Designing an antibody against a PqqD family peptide modification chaperone

Target sequence, possibly one domain of the chaperone: MMKNDRNVLEMIPVRNEKILWEVKEDKVLLTINRDRTFDRLMNKLFKTPLKTTVELEEFGSFVWQKCDGTNTIGDLSNLLEENFGEKAHPVLERLLIYMKSLRENNFIHLK

Starting antibody Fv: VH: QVQLVQSGAEVKKPGASVKVSCETSGYTFGIFIISWVRQAPGHGLEWMGWILPGSGDTNYAQKLQGRVTMTTDTSTSTAYMELRSLRSDDTAVYYCARGKDFFGPFSYWGQGTLVTVSS VL: DIQMTQSPSSVSASVGDRVTITCRASQGISSNLAWFQHKPGKAPKLLIYAASTLESGVPSRFSGSGSGTDFTLTISSLQPEDFATYYCQQYNINSYTFGQGTRLEIK

A model of the two together, with the target as the first chain:
């Protein structure tokens, strides 16, 4: 997935500013706008929603909040270990799947 | 609210293929892996594999390697599981499931799809 | 794939009894272990995750313990609605395998 796997721990995830989010009861709630031309046509014809929300759980919420441009993936791995211990194991493997998912969906970019 | 809605029951002959769909709503489809689990009559739950919808990456149970294909259609927020070369012991209820978090146990389940394989 | 072995295969118990079900992984899985309750005609229900964390809305009579390869689900005072089949599941990123199940019958 990522180019140059030996450098993945040094990459820095940054949230896409167009993704609105808030913390609610210690969980991150993401809001995704579905207001492009096709989505508006679907809304007009079928009453489909123009916005969808995503609730992240404990680990996902923690990581999302730390994707502010100040933490490398290696830092995130250490932070997950420090804050969740064994509950987050295997930390790096799980984190990389999450980073891949967020990047593929344009929720973050890696710098 | 997260929902996973599966396609209807199917009856197949041995040697055929079946493709079960799992339409999701209430969350952004591509963020979470989708797993498939089946249960044959009188047997326990059997994990079949997972797919990461954005990348298309999959990981299949060793027992099913070569017979199963999992795919997604992002435009319809739908995951698919295709099982080929069906045998009578593939008769089961097939579930799709989504994890609690991106690496958690399955908190959200489809309603199940009965696939019957008989001569 | 990691194999999960449950014991016992079935147990018959009375209301109020303490019931213990064990699960062993073929290799270390840290605390990546969940317990599910499964009743006929319904999708499985998550009870416990991370070996010992109780899912929201699950009665406190359910508890889990263990790490590494050996795990235990305990029901401290069995209720009539607890009749079901119980499964452990390991959930690492390479596979998500289930134990073979333990059928709990109420006398």

The target site includes a strand from Thr52 to Glu55, a helix bearing Phe59 and Gly60, helical stretches between Glu86 and Asn105, and nearby loops. Antibody residues, numbered sequentially along each chain, are marked heavy-chain or light-chain; all others are the target's. Every structure and binding change here is computed by scoring predicted interfaces, not measured. Each round is compared with the reference, the best design so far.

Round 1. Problem: Heavy-chain Tyr27, in CDR-H1, only grazes target Thr53 and Val54. What does Tyr27Gln do? Solution: It is predicted to boost binding and joins the reference. Glutamine's own contact is just as faint, but heavy-chain Ile31 gains packing against Leu102, and heavy-chain Leu52 against Ile97. The benefit may be indirect, through how the loop settles.

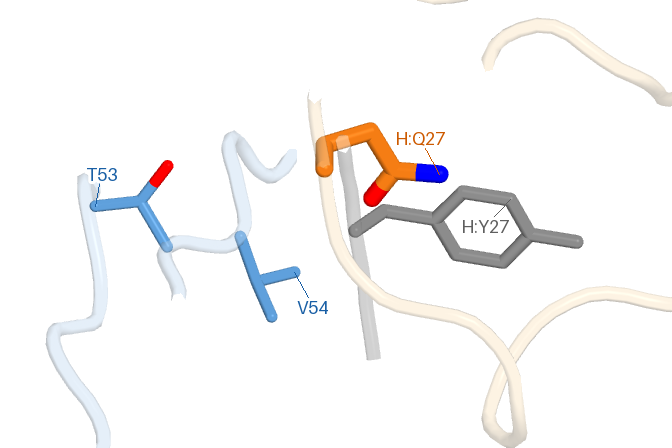
Heavy-chain Tyr27Gln beside target Thr53 and Val54, with the old side chain gray, the new one orange and target residues blue. Only one of the repeated predictions is pictured each time, with dashes for its possible hydrogen bonds; the description keeps to bonds found in a majority of the models.

Round 2. Problem: Heavy-chain Ile31, in CDR-H1, rests against target Val54, Leu102, Asn105 and Phe107, and its backbone hydrogen-bonds to Ser101. How does Ile31Asp fare? Solution: Predicted affinity is far lower, and the reference stands. No reliable pose emerges. Burying a charge in this largely hydrophobic patch is probably costly.

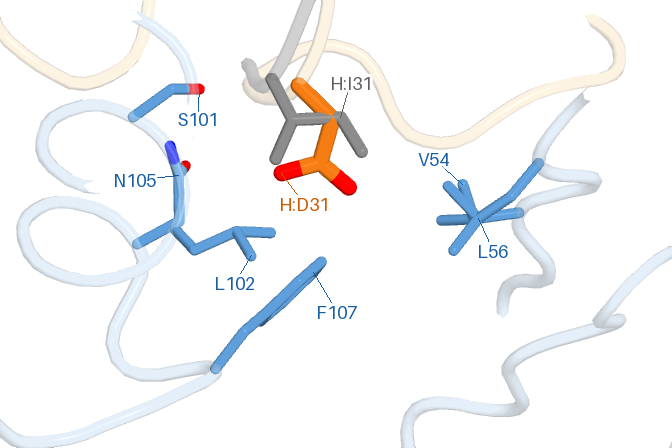
Heavy-chain Ile31Asp, laid onto the reference pose, near target Val54, Leu102 and Phe107.

Round 3. Problem: Heavy-chain Gln27 brushes target Thr53 and Val54. What follows from Gln27Leu? Solution: The variant is inferior by the score, so glutamine stays. Leucine reaches Thr52, but heavy-chain Ile31 loses Leu102 and Asn105, and heavy-chain Leu52 loses Ile97. The new contact seems not to repay those losses.

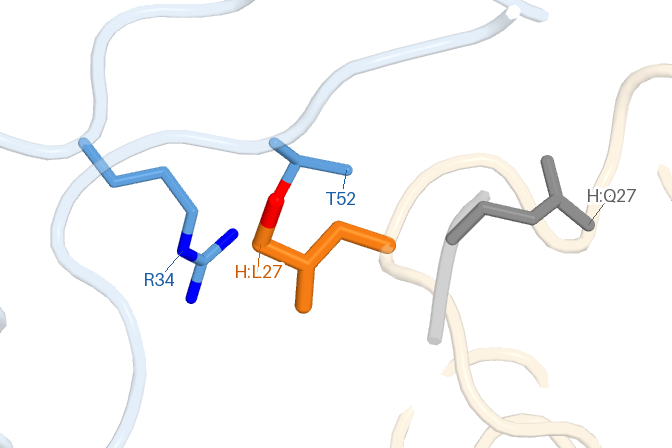
Heavy-chain Gln27Leu near target Arg34 and Thr52, with the old binder laid onto the new pose.

Round 4. Problem: Heavy-chain Ile31 lies among target Val54, Leu102, Asn105 and Phe107. What about Ile31Lys? Solution: A large predicted loss rules it out. Again the complex cannot be placed with confidence, suggesting that this patch resists charge of either sign.

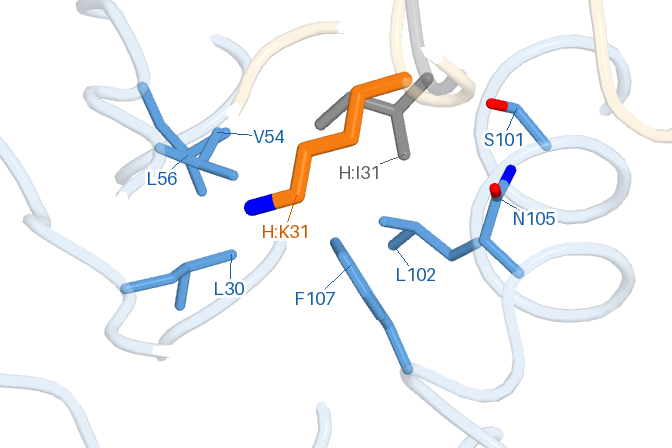
Heavy-chain Ile31Lys, laid onto the reference pose, near target Val54, Leu102 and Phe107.

Round 5. Problem: Light-chain Ile93, in CDR-L3, leans on target Glu93, Arg94 and Ile97. What does Ile93Tyr change? Solution: The score is about level, and isoleucine stays. Tyrosine trades Arg94 for Pro90, while heavy-chain Thr28 gains a hydrogen bond to Thr52. This spot apparently accepts either bulky side chain.

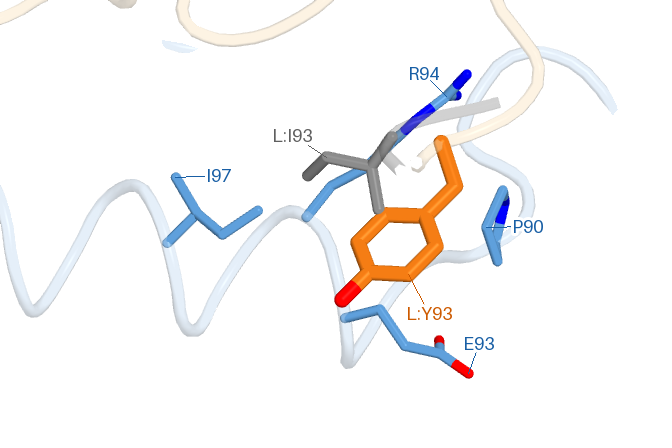
Light-chain Ile93Tyr with target Pro90, Glu93, Arg94 and Ile97.

Round 6. Problem: Heavy-chain Phe32, in CDR-H1, sits against target Val54. How does Phe32Met compare? Solution: It is predicted to bind worse and is dropped. Methionine keeps no consistent target contact, and packing is also lost between heavy-chain Ile31 and Leu102 and between heavy-chain Leu52 and Ile97. A rigid ring may brace the loop better than a flexible chain.

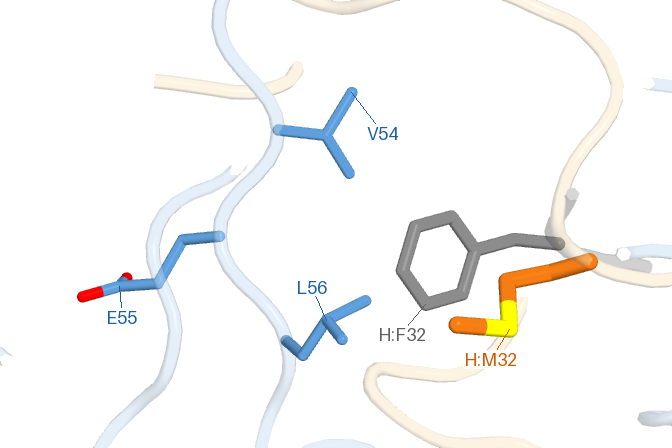
Heavy-chain Phe32Met near target Val54, Glu55 and Leu56.

Round 7. Problem: Light-chain Ser31, in CDR-L1, touches target Glu86. What is the effect of Ser31Val? Solution: Predicted affinity is higher, and valine enters the reference. It meets both Glu86 and Lys87, perhaps covering the nonpolar stems of these charged residues. Heavy-chain Ile31 meanwhile loses packing with Val54, Leu102 and Asn105, so contacts explain the result only partly.

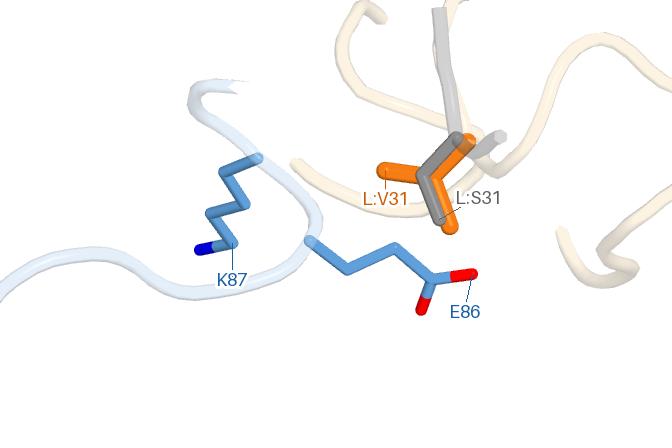
Light-chain Ser31Val beside target Glu86 and Lys87.

Round 8. Problem: Heavy-chain Gln27 still skims target Thr53 and Val54. With light-chain Val31 present, what does the reversal Gln27Tyr do? Solution: It is predicted to diminish binding, so glutamine remains. Tyrosine makes the same faint contacts; heavy-chain Ile31 regains Asn105, but heavy-chain Leu52 loses Ile97. The preference from round 1 holds in this background too.

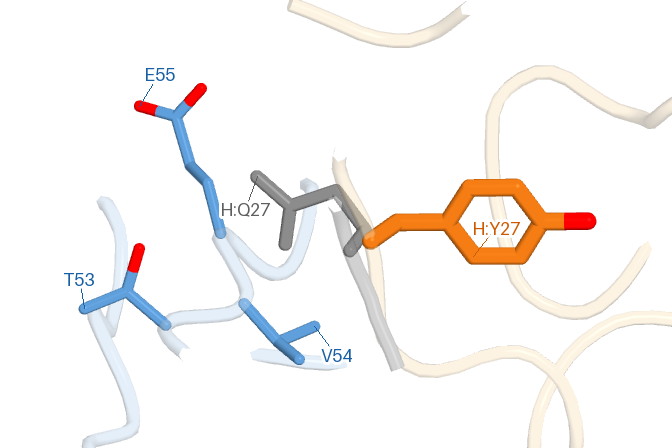
Heavy-chain Gln27Tyr near target Thr53, Val54 and Glu55.

Round 9. Problem: Heavy-chain Gln27 has only that light contact with target Thr53 and Val54. How does the larger ring of Gln27Trp fare? Solution: This is a predicted loss, leaving the reference unchanged. Tryptophan hardly reaches Thr52 and Thr53, and heavy-chain Leu52 again loses Ile97. With leucine, tyrosine and tryptophan all behind glutamine, this edge of the interface seems to suit a flexible polar residue.

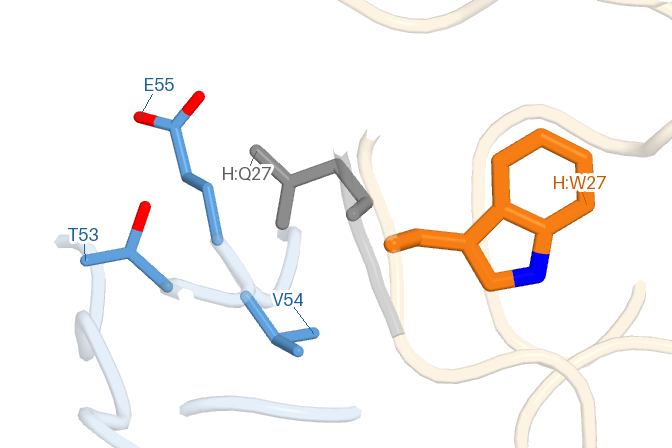
Heavy-chain Gln27Trp near target Thr53, Val54 and Glu55.

Round 10. Problem: Heavy-chain Phe102, in CDR-H3, nestles among target Phe59, Gly60, Arg94 and Tyr98. What does Phe102Tyr bring? Solution: Tyrosine is superior by the score and is carried forward. It keeps the same partners, while heavy-chain Thr28 gains a hydrogen bond to Thr52 and heavy-chain Ile31 recovers Val54 and Leu102. The added hydroxyl shows no hydrogen bond to the target, so the gain may reflect a subtle reseating of the antibody.

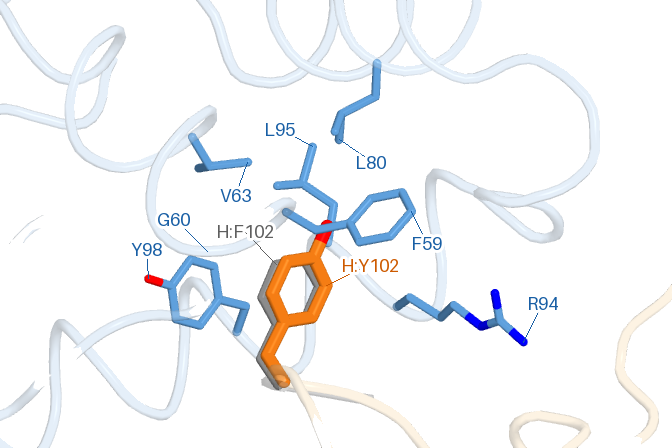
Heavy-chain Phe102Tyr among target Phe59, Gly60, Arg94 and Tyr98.

Round 11. Problem: Light-chain Ala50, in CDR-L2, contacts target Lys87. What comes of Ala50Ser? Solution: Predicted binding is essentially unchanged, and alanine is kept. Serine also touches Lys87, and light-chain Ser30 gains a hydrogen bond to the Glu86 backbone. Either small residue appears to fit.

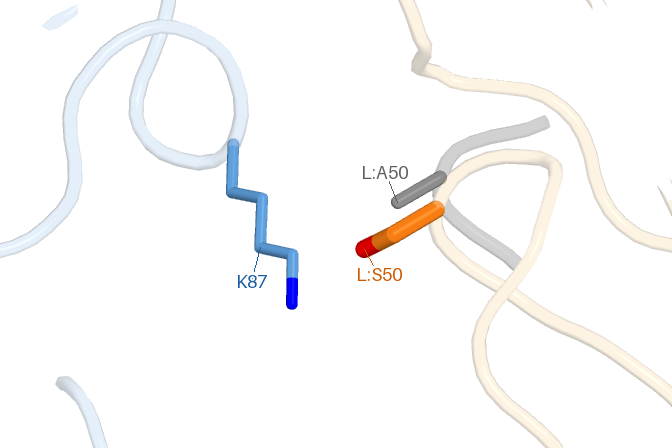
Light-chain Ala50Ser beside target Lys87.

Round 12. Problem: Heavy-chain Asp101, in CDR-H3, lies against target Glu57 and Phe59 and hydrogen-bonds to the backbone of Glu58, Phe59 and Gly60. What happens with Asp101Thr? Solution: It is predicted to bind much worse and is discarded. Threonine retains only the Glu57 contact. Heavy-chain Thr28, Ile31 and Leu52 lose contacts too, though light-chain Ser30 bonds to the Glu86 backbone. Aspartate probably caps the start of the target helix, accepting hydrogen bonds from exposed amides in a way that short, neutral threonine cannot match.

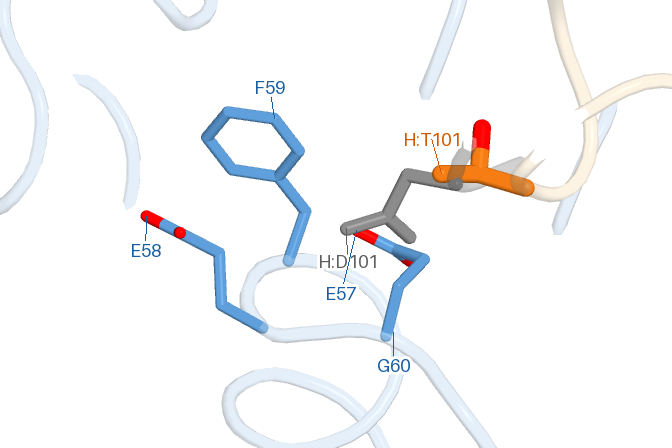
Heavy-chain Asp101Thr with target Glu57, Glu58, Phe59 and Gly60.

Round 13. Problem: Heavy-chain Phe103, in CDR-H3, presses on target Phe59 and Arg94. How does Phe103Glu compare? Solution: Predicted affinity is lower, so phenylalanine stays. Glutamate forms a salt bridge with Arg94 but gives up Phe59, and heavy-chain Thr28 and Ile31 lose contacts with the target strand. Aromatic packing seems worth more here than a charge pair.

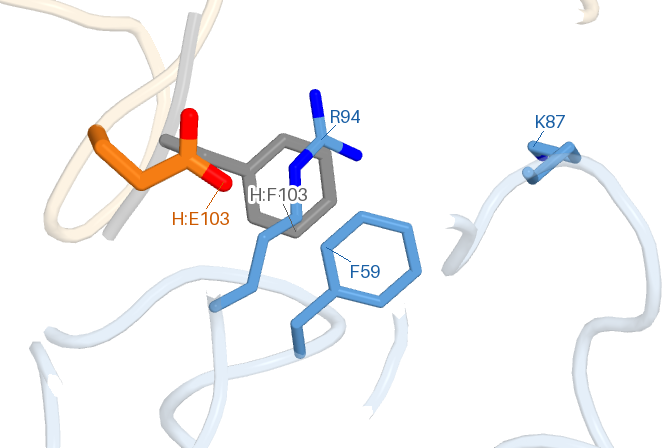
Heavy-chain Phe103Glu near target Phe59, Lys87 and Arg94.

Round 14. Problem: Light-chain Asn32, in CDR-L1, hydrogen-bonds to target Arg94 and the His89 backbone. What does Asn32Asp do? Solution: The mutation is predicted to diminish binding and is not kept. Aspartate makes a salt bridge with Arg94 but loses the His89 bond, probably because it lacks asparagine's hydrogen-bond donor. Light-chain Asn94 gains a hydrogen bond to Glu93, while light-chain Ile93 loses its packing there and heavy-chain Thr28 loses its bond to Thr52.

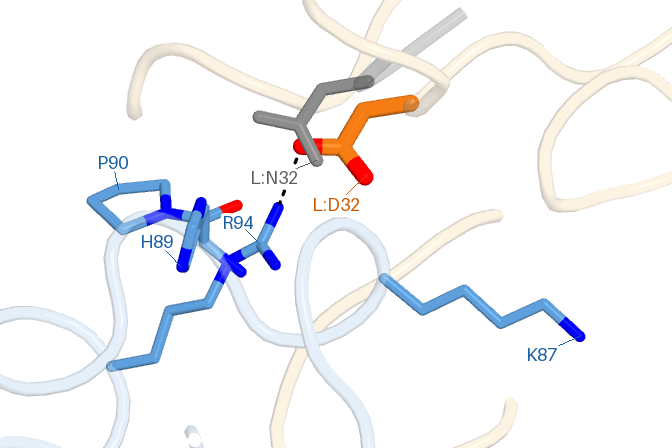
Light-chain Asn32Asp near target His89, Pro90 and Arg94.

Round 15. Problem: Heavy-chain Ile31 contacts target Val54, Leu102, Asn105 and Phe107, with a backbone bond to Ser101. How does Ile31Asp fare in the updated reference? Solution: It is far inferior by the score, and isoleucine remains. As in round 2, no dependable pose is found; the mutations kept since then apparently cannot offset a charge here.

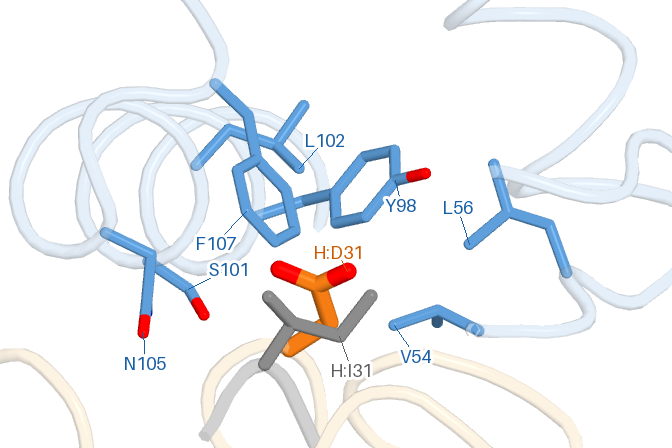
Heavy-chain Ile31Asp, laid onto the reference pose, near target Val54, Tyr98, Leu102 and Phe107.

The best design comes from round 10 and carries heavy-chain Tyr27Gln and Phe102Tyr with light-chain Ser31Val. It is predicted to bind far better than the start, although confidence in its modelled interface is only moderate.

Final sequence: VH: QVQLVQSGAEVKKPGASVKVSCETSGQTFGIFIISWVRQAPGHGLEWMGWILPGSGDTNYAQKLQGRVTMTTDTSTSTAYMELRSLRSDDTAVYYCARGKDYFGPFSYWGQGTLVTVSS VL: DIQMTQSPSSVSASVGDRVTITCRASQGISVNLAWFQHKPGKAPKLLIYAASTLESGVPSRFSGSGSGTDFTLTISSLQPEDFATYYCQQYNINSYTFGQGTRLEIK

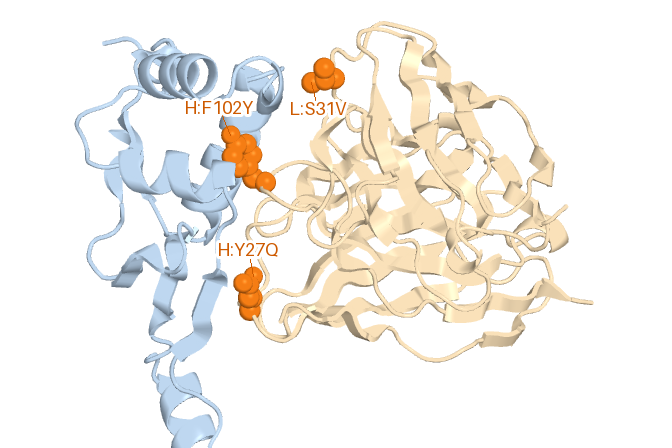
The whole final complex, with the target pale blue, the binder pale orange and side chains that differ from the start as orange spheres.

For this target, the predictions favor two anchors: hydrophobic isoleucine at heavy-chain 31, against Val54, Leu102 and Phe107, and aspartate at heavy-chain 101, bonding to the backbone of Glu58 through Gly60. They also favor aromatic rings at heavy-chain 32 beside Val54 and at heavy-chain 102 and 103 around Phe59 and Arg94, with tyrosine preferred at 102. Light-chain 32 does better with an amide that bonds to both His89 and Arg94. At the edges, polar glutamine suits heavy-chain 27 and small, nonpolar valine suits light-chain 31, while light-chain 50 and 93 tolerate the alternatives tried.

The predictions argue against charge at heavy-chain 31, hydrophobic bulk at heavy-chain 27, losing the helix-capping bonds of heavy-chain 101, and trading aromatic packing or a backbone hydrogen bond for a salt bridge to Arg94.